Designing a minibinder against a Bradyrhizobium macuxiense FMN reductase-like protein

The target is the NADPH-dependent FMN reductase-like domain-containing protein from Bradyrhizobium macuxiense.

Target sequence: MLGLSGNTTRPSKTRTLVEHVLKQVEHTYGAAGRLVDLADMLPELGTTYDRRNLNGQLASIIEDIETADLLVVGTPVYKGSFAGLLKHLIDLLDPLMLRGTPVVLVATGGGERHALVVEHQLRPLFGFFMAHAMPIAIYASERDFEGGHLTAASILGRIEDCVKDLEPWMPPLLQQSKEPTSRT

Starting binder: GAEELHRLAQALLAAEDLEEERKYLDRLMDFVEENPESAGPHYRYYMEALRDIRAELDEEAAQ

Predicted starting complex, target first:
Amino acid sequence: MLGLSGNTTRPSKTRTLVEHVLKQVEHTYGAAGRLVDLADMLPELGTTYDRRNLNGQLASIIEDIETADLLVVGTPVYKGSFAGLLKHLIDLLDPLMLRGTPVVLVATGGGERHALVVEHQLRPLFGFFMAHAMPIAIYASERDFEGGHLTAASILGRIEDCVKDLEPWMPPLLQQSKEPTSRT
Amino acid sequence: GAEELHRLAQALLAAEDLEEERKYLDRLMDFVEENPESAGPHYRYYMEALRDIRAELDEEAAQ
Repeated sequence: MLGLSGNTTRPSKTRTLVEHVLKQVEHTYGAAGRLVDLADMLPELGTTYDRRNLNGQLASIIEDIETADLLVVGTPVYKGSFAGLLKHLIDLLDPLMLRGTPVVLVATGGGERHALVVEHQLRPLFGFFMAHAMPIAIYASERDFEGGHLTAASILGRIEDCVKDLEPWMPPLLQQSKEPTSRT
Repeated sequence: GAEELHRLAQALLAAEDLEEERKYLDRLMDFVEENPESAGPHYRYYMEALRDIRAELDEEAAQ
């Protein structure tokens, strides 16, 4: 599985939120994950305008995104939307490679006004790819963090609920140690 | 259903002042309450987000 965070600098609340989702999948199912952010792709991402010019680390990361068995994608909210450089990266992806791929969507912003960016701006991007964007997405505002750490119980609980829904995509071996998932 | 929910949400995100924001938030909340399936299988998380937005707008209006 691969976490992709739309931050260009560190530390980042977005990157922390993506990491918590990856850690919850690892804890629940024993799956190994990798976390990349846009800071890992700069400056090359900013100077690559055509998929045919992909090379080096950027080409490797794009291949890893396109072939991931699970994606966790997060964005900071910039100017009321997803990060522009994240959209640029998404524009370099092969539109056919994410069909049916499970995607967990997350975002972070300064206040609650931007919570709808996940559902109404970020989710439609992955709908274009025919990805399986998970029904539970996670938005965390600045108040959900203390000292750069995710602390809000409601957000941590939502991450747990989101990750439980991933069971159909997890290897059968990993599911042997778990209680069956149920809904009420 | 979902197309109208999306239209209202985009109008809320694009709103330029508190009056417009509250107008579209109220319409969106009413629509979701009347059409809970339009917010997907986890509409309660969607409604929680809308209530948090309302609380933030109420705080700003009190300033």

Nothing here is measured: every structure and outcome is a computational prediction.

1. Against the starting design, Glu48 to Ile is predicted to leave binding about unchanged. This helix 3 position loses its salt bridge to target Arg158 and finds no lasting replacement, so the bridge seems dispensable. Glu48 stays.

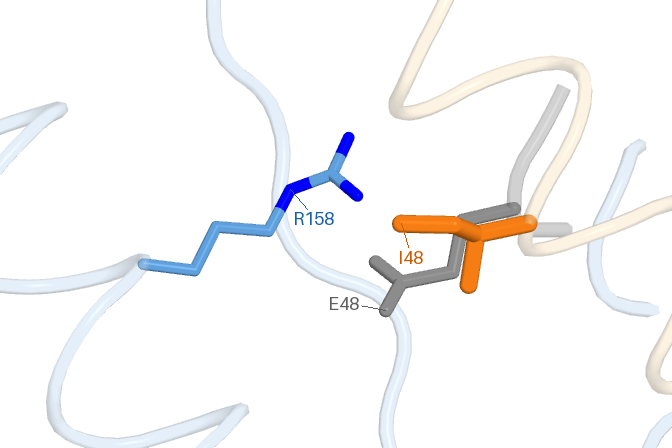
Glu48 to Ile beside target Arg158, with the old side chain gray, the new one orange and the target residue blue. Throughout, dashed lines are the polar contacts of just the one model drawn; a bond that most other predictions lack is treated as absent in the text.

2. The thing to know about Leu13 to Asn with Leu50 to Phe is that it greatly weakens the predicted interaction. Both leucines, on helices 1 and 3, rest on target Leu116, and Leu13 also meets target Gln121. The candidate cannot be placed reliably; added polarity or added bulk at this hydrophobic patch could be responsible.

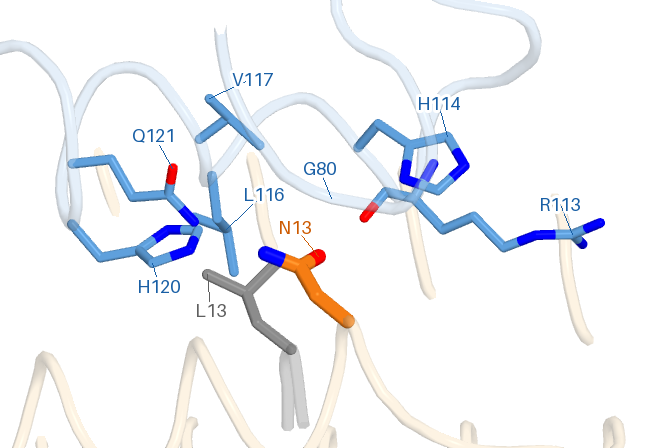
Leu13 to Asn near target Leu116, Val117 and Gln121.

3. Tyr45 to Ser in the binder: likely a poorer binder than the current lead. From helix 3, the tyrosine lies against target Ile136 and Arg158 and hydrogen bonds to Asp161. Serine yields no dependable pose, suggesting that this version of the binder relies on tyrosine's reach.

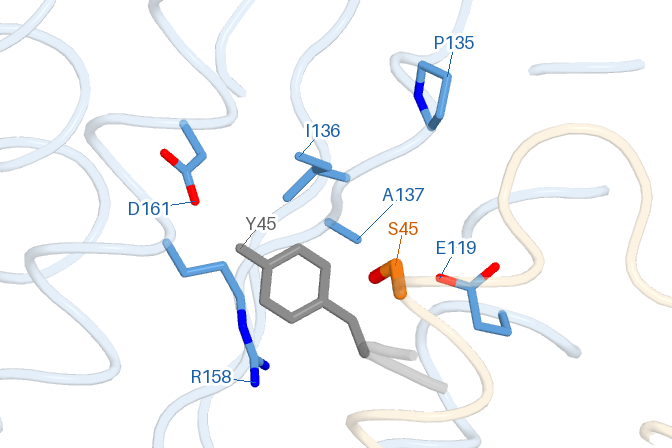
Tyr45 to Ser near target Ile136, Arg158 and Asp161.

4. Here is the call for Ala9 to Asn with Glu60 to Tyr: predicted binding is sharply down. In the lead, Ala9 on helix 1 sits against target His120, while Glu60 on helix 3 pairs with target Arg113. Crowding or a lost salt bridge could explain this, but the candidate's placement is uncertain.

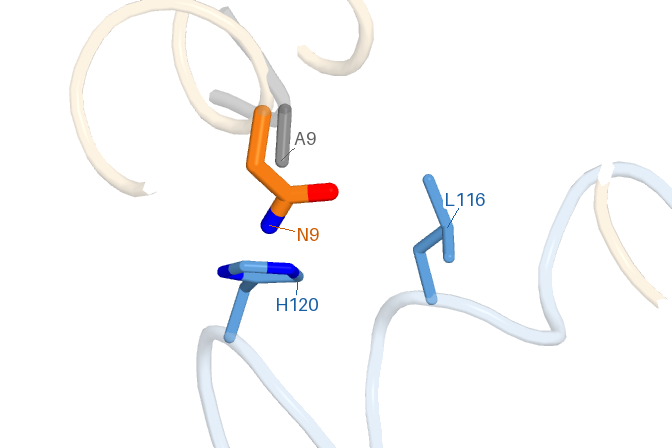
Ala9 to Asn, overlaid on the earlier design's pose, beside target Leu116 and His120.

5. If Arg22 to Tyr, Arg44 to Lys and Tyr45 to Ser are made, the binder is expected to bind worse. Positions 22 and 44 have no persistent target contact before or after. Ser45 only grazes target Ile136, and gains elsewhere, including a salt bridge from Glu56 to target Arg143, apparently fail to compensate.

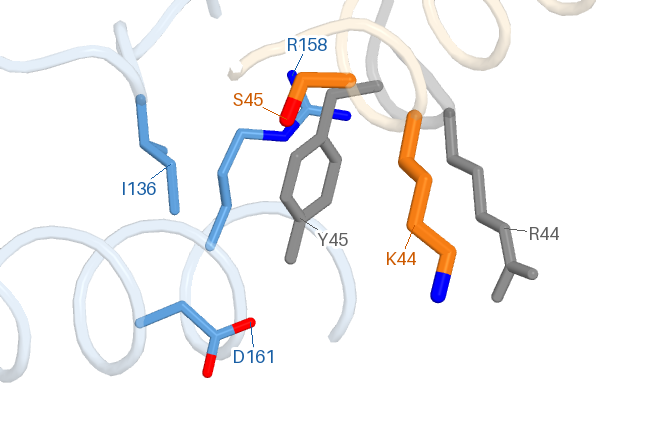
Tyr45 to Ser and Arg44 to Lys, with target Ile136, Arg158 and Asp161.

6. If Glu21 to Gln is introduced, the predicted verdict for binding is improvement. This helix 2 residue gives up its salt bridge and now just brushes target Arg113, which gains a hydrogen bond to the backbone of binder Leu12. Removing the charge may free the arginine to settle there. Although Tyr45 loses its bond to target Asp161, this becomes the current lead.

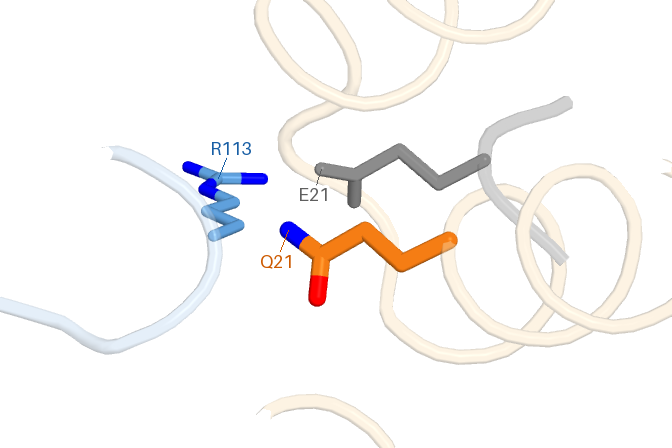
Glu21 to Gln beside target Arg113.

7. Against the current lead, Ala9 to Tyr, Gln21 to Asp and Arg44 to Leu are predicted to give a poorer binder. Tyr9 hydrogen bonds to the target backbone, Asp21 restores the bridge to target Arg113, and Leu44 stays unengaged. Meanwhile, Leu12 loses its backbone bond to that arginine, and Leu12 and Leu13 leave target Leu116, perhaps outweighing the gains.

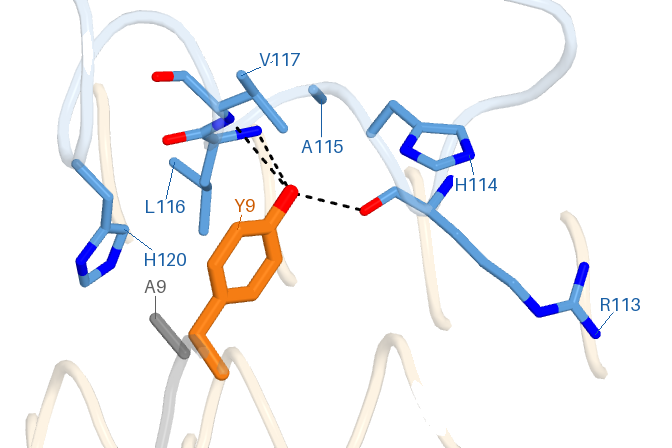
Ala9 to Tyr among target Arg113, Leu116, Val117 and His120.

8. The thing to know about Tyr46 to Arg is that it severely weakens the modelled interaction. This helix 3 tyrosine nestles against target Leu116, Glu119 and His120, hydrogen bonding to the histidine. Arginine gives no convincing pose, probably because a flexible, charged chain cannot replace the ring's packing.

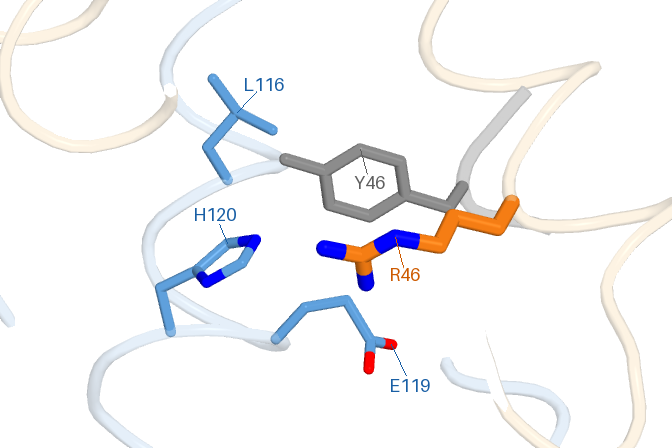
Tyr46 to Arg beside target Leu116, Glu119 and His120.

9. Leu13 to Ile and Ala49 to Ile in the binder: likely a better binder than the current lead. Ile13 keeps target Leu116 and Val117, trades His114 for Gly80, and bonds to Arg113 through its backbone. On helix 3, Ala49 scarcely reaches target Ala115, whereas Ile49 covers Ala115, Leu116 and Glu119. Either may tighten the hydrophobic fit, and both carry forward.

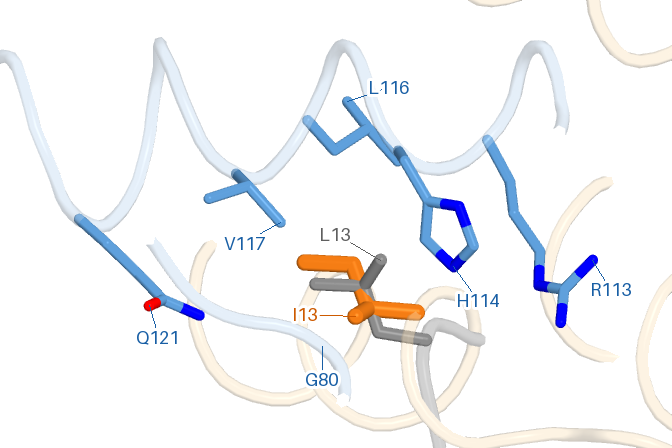
Leu13 to Ile among target Gly80, Arg113, Leu116 and Val117.

10. Here is the call for Ala15 to Gln with Gln21 to Tyr: computed binding is far down. Tyr21 still leans on target Arg113, but that arginine loses its bonds to the binder backbone at Leu12 and loop position 15. Either larger side chain might disturb the arrangement.

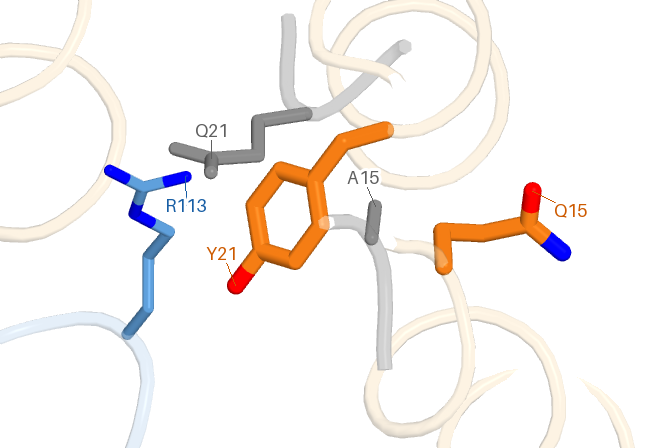
Gln21 to Tyr and Ala15 to Gln around target Arg113.

11. If His42 to Leu and Asp52 to Asn are made, the binder is expected to bind about equally well. Loop residue 42 keeps touching target Pro135 but loses its hydrogen bond to Glu119. On helix 3, Asn52 removes a negative charge near target Glu112. The effects may cancel, and neither substitution is kept.

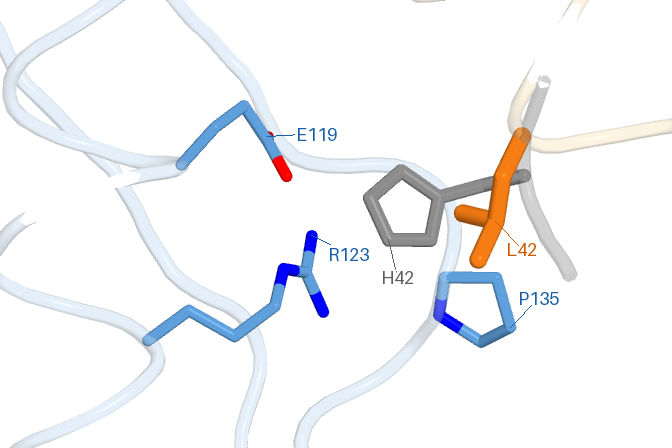
His42 to Leu near target Glu119, Arg123 and Pro135.

12. If Gln10 to Tyr, Ala15 to Glu and His42 to Leu are introduced, the predicted verdict is severe impairment. Position 10 on helix 1 switches its hydrogen bond from target Gln121 to the His120 backbone. Glu15 keeps the backbone bond to target Arg113, and Leu42 again forfeits target Glu119. These contacts do not explain so large a drop.

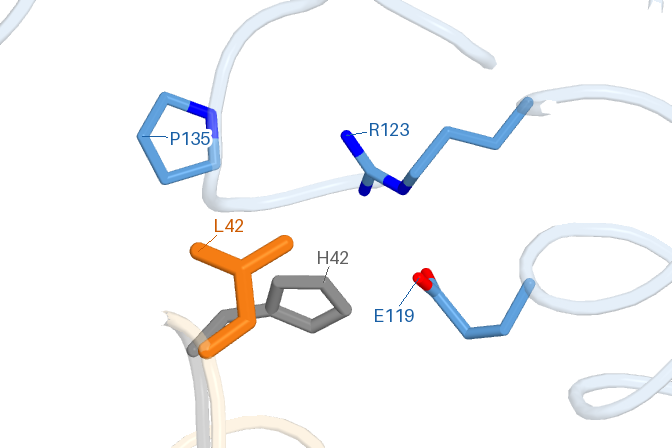
His42 to Leu with target Glu119, Arg123 and Pro135.

13. Against the current lead, Ala9 to Thr with Leu50 to Gly is predicted to give a much poorer binder. No trustworthy pose emerges. Branched threonine may crowd target His120, where alanine fits. Leu50 only skims target Leu116, but glycine there could destabilize helix 3.

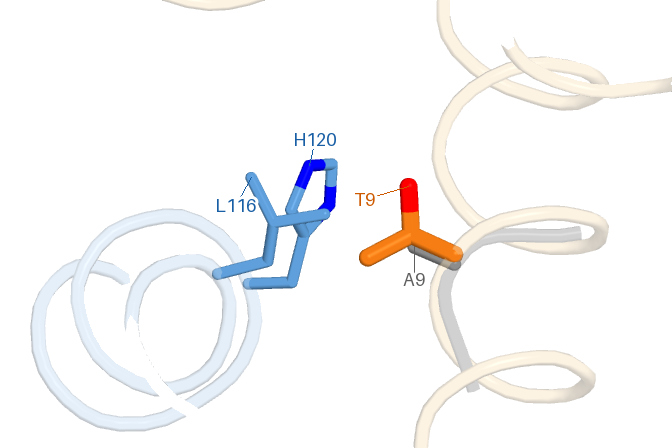
Ala9 to Thr beside target Leu116 and His120.

14. The thing to know about His42 to Leu, Tyr45 to Ser and Asp52 to Asn is that together they strengthen the predicted interaction. Leu42 lies against target Arg123 and Pro135, and Asn52 against target Glu112. Ser45 abandons tyrosine's contacts with target Glu119, Ile136, Ala137 and Arg158. Only the serine distinguishes this from candidate 11, so it appears helpful here despite hurting in candidate 3. The contacts do not readily explain that reversal. All three substitutions are kept.

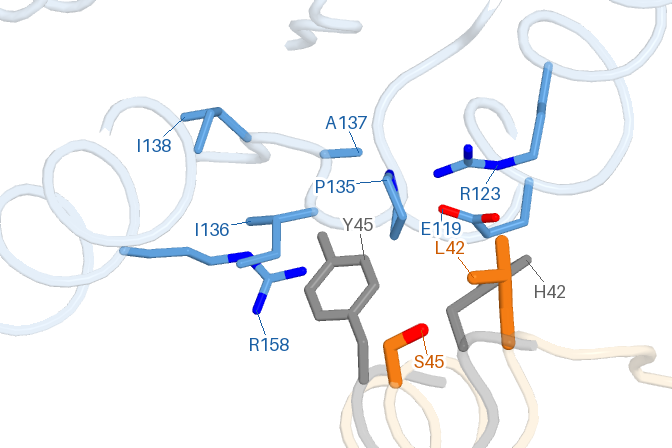
Tyr45 to Ser and His42 to Leu near target Arg123, Pro135, Ile136 and Arg158.

15. Here is the call for Glu48 to Ile, Ile53 to Glu and Glu56 to Asp: predicted binding is steeply down. Along helix 3, Ile48 drops the bridge to target Arg158, Glu53 exchanges packing on target Leu116 for a bridge to Arg113, and Asp56 trades a bond to target Glu112's backbone for a bridge to Arg143. Binder residues 12, 13 and 15 all lose their backbone bonds to target Arg113, possibly because Glu53 diverts it.

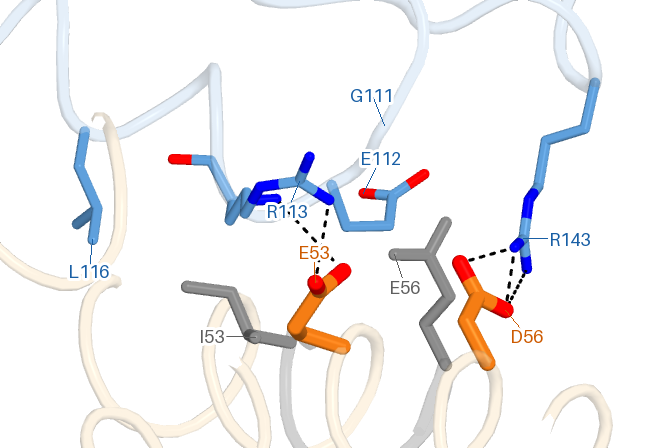
Glu56 to Asp and Ile53 to Glu near target Glu112, Arg113, Leu116 and Arg143.

The best design overall is candidate 14, predicted to bind far better than the start, with a confidently modelled interface. It carries Leu13 to Ile, Glu21 to Gln, His42 to Leu, Tyr45 to Ser, Ala49 to Ile and Asp52 to Asn.

Final sequence: GAEELHRLAQALIAAEDLEEQRKYLDRLMDFVEENPESAGPLYRSYMEILRNIRAELDEEAAQ

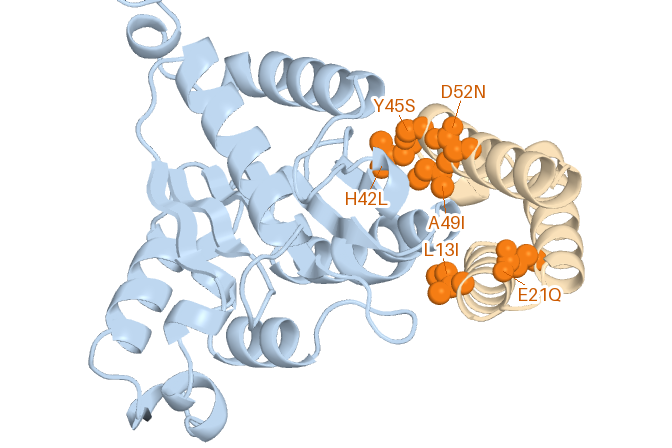
The final complex, with the target pale blue, the binder pale orange and side chains that differ from the start as orange spheres.

The predictions favor aliphatic side chains at binder positions 12, 13, 49, 50 and 53 around target Leu116, with small Ala9 and aromatic Tyr46 against target His120. They also favor holding target Arg113 with the binder backbone at 12, 13 and 15, alongside neutral Gln21. Ser45 is favored only in the later design containing Leu42 and Asn52.

They disfavor arginine at binder position 46 and an acid at 21, despite its salt bridge. Less certainly, since these substitutions come in groups, they argue against enlarging Ala9 or Ala15, making position 13 polar, replacing Leu50 or putting an acid at 53.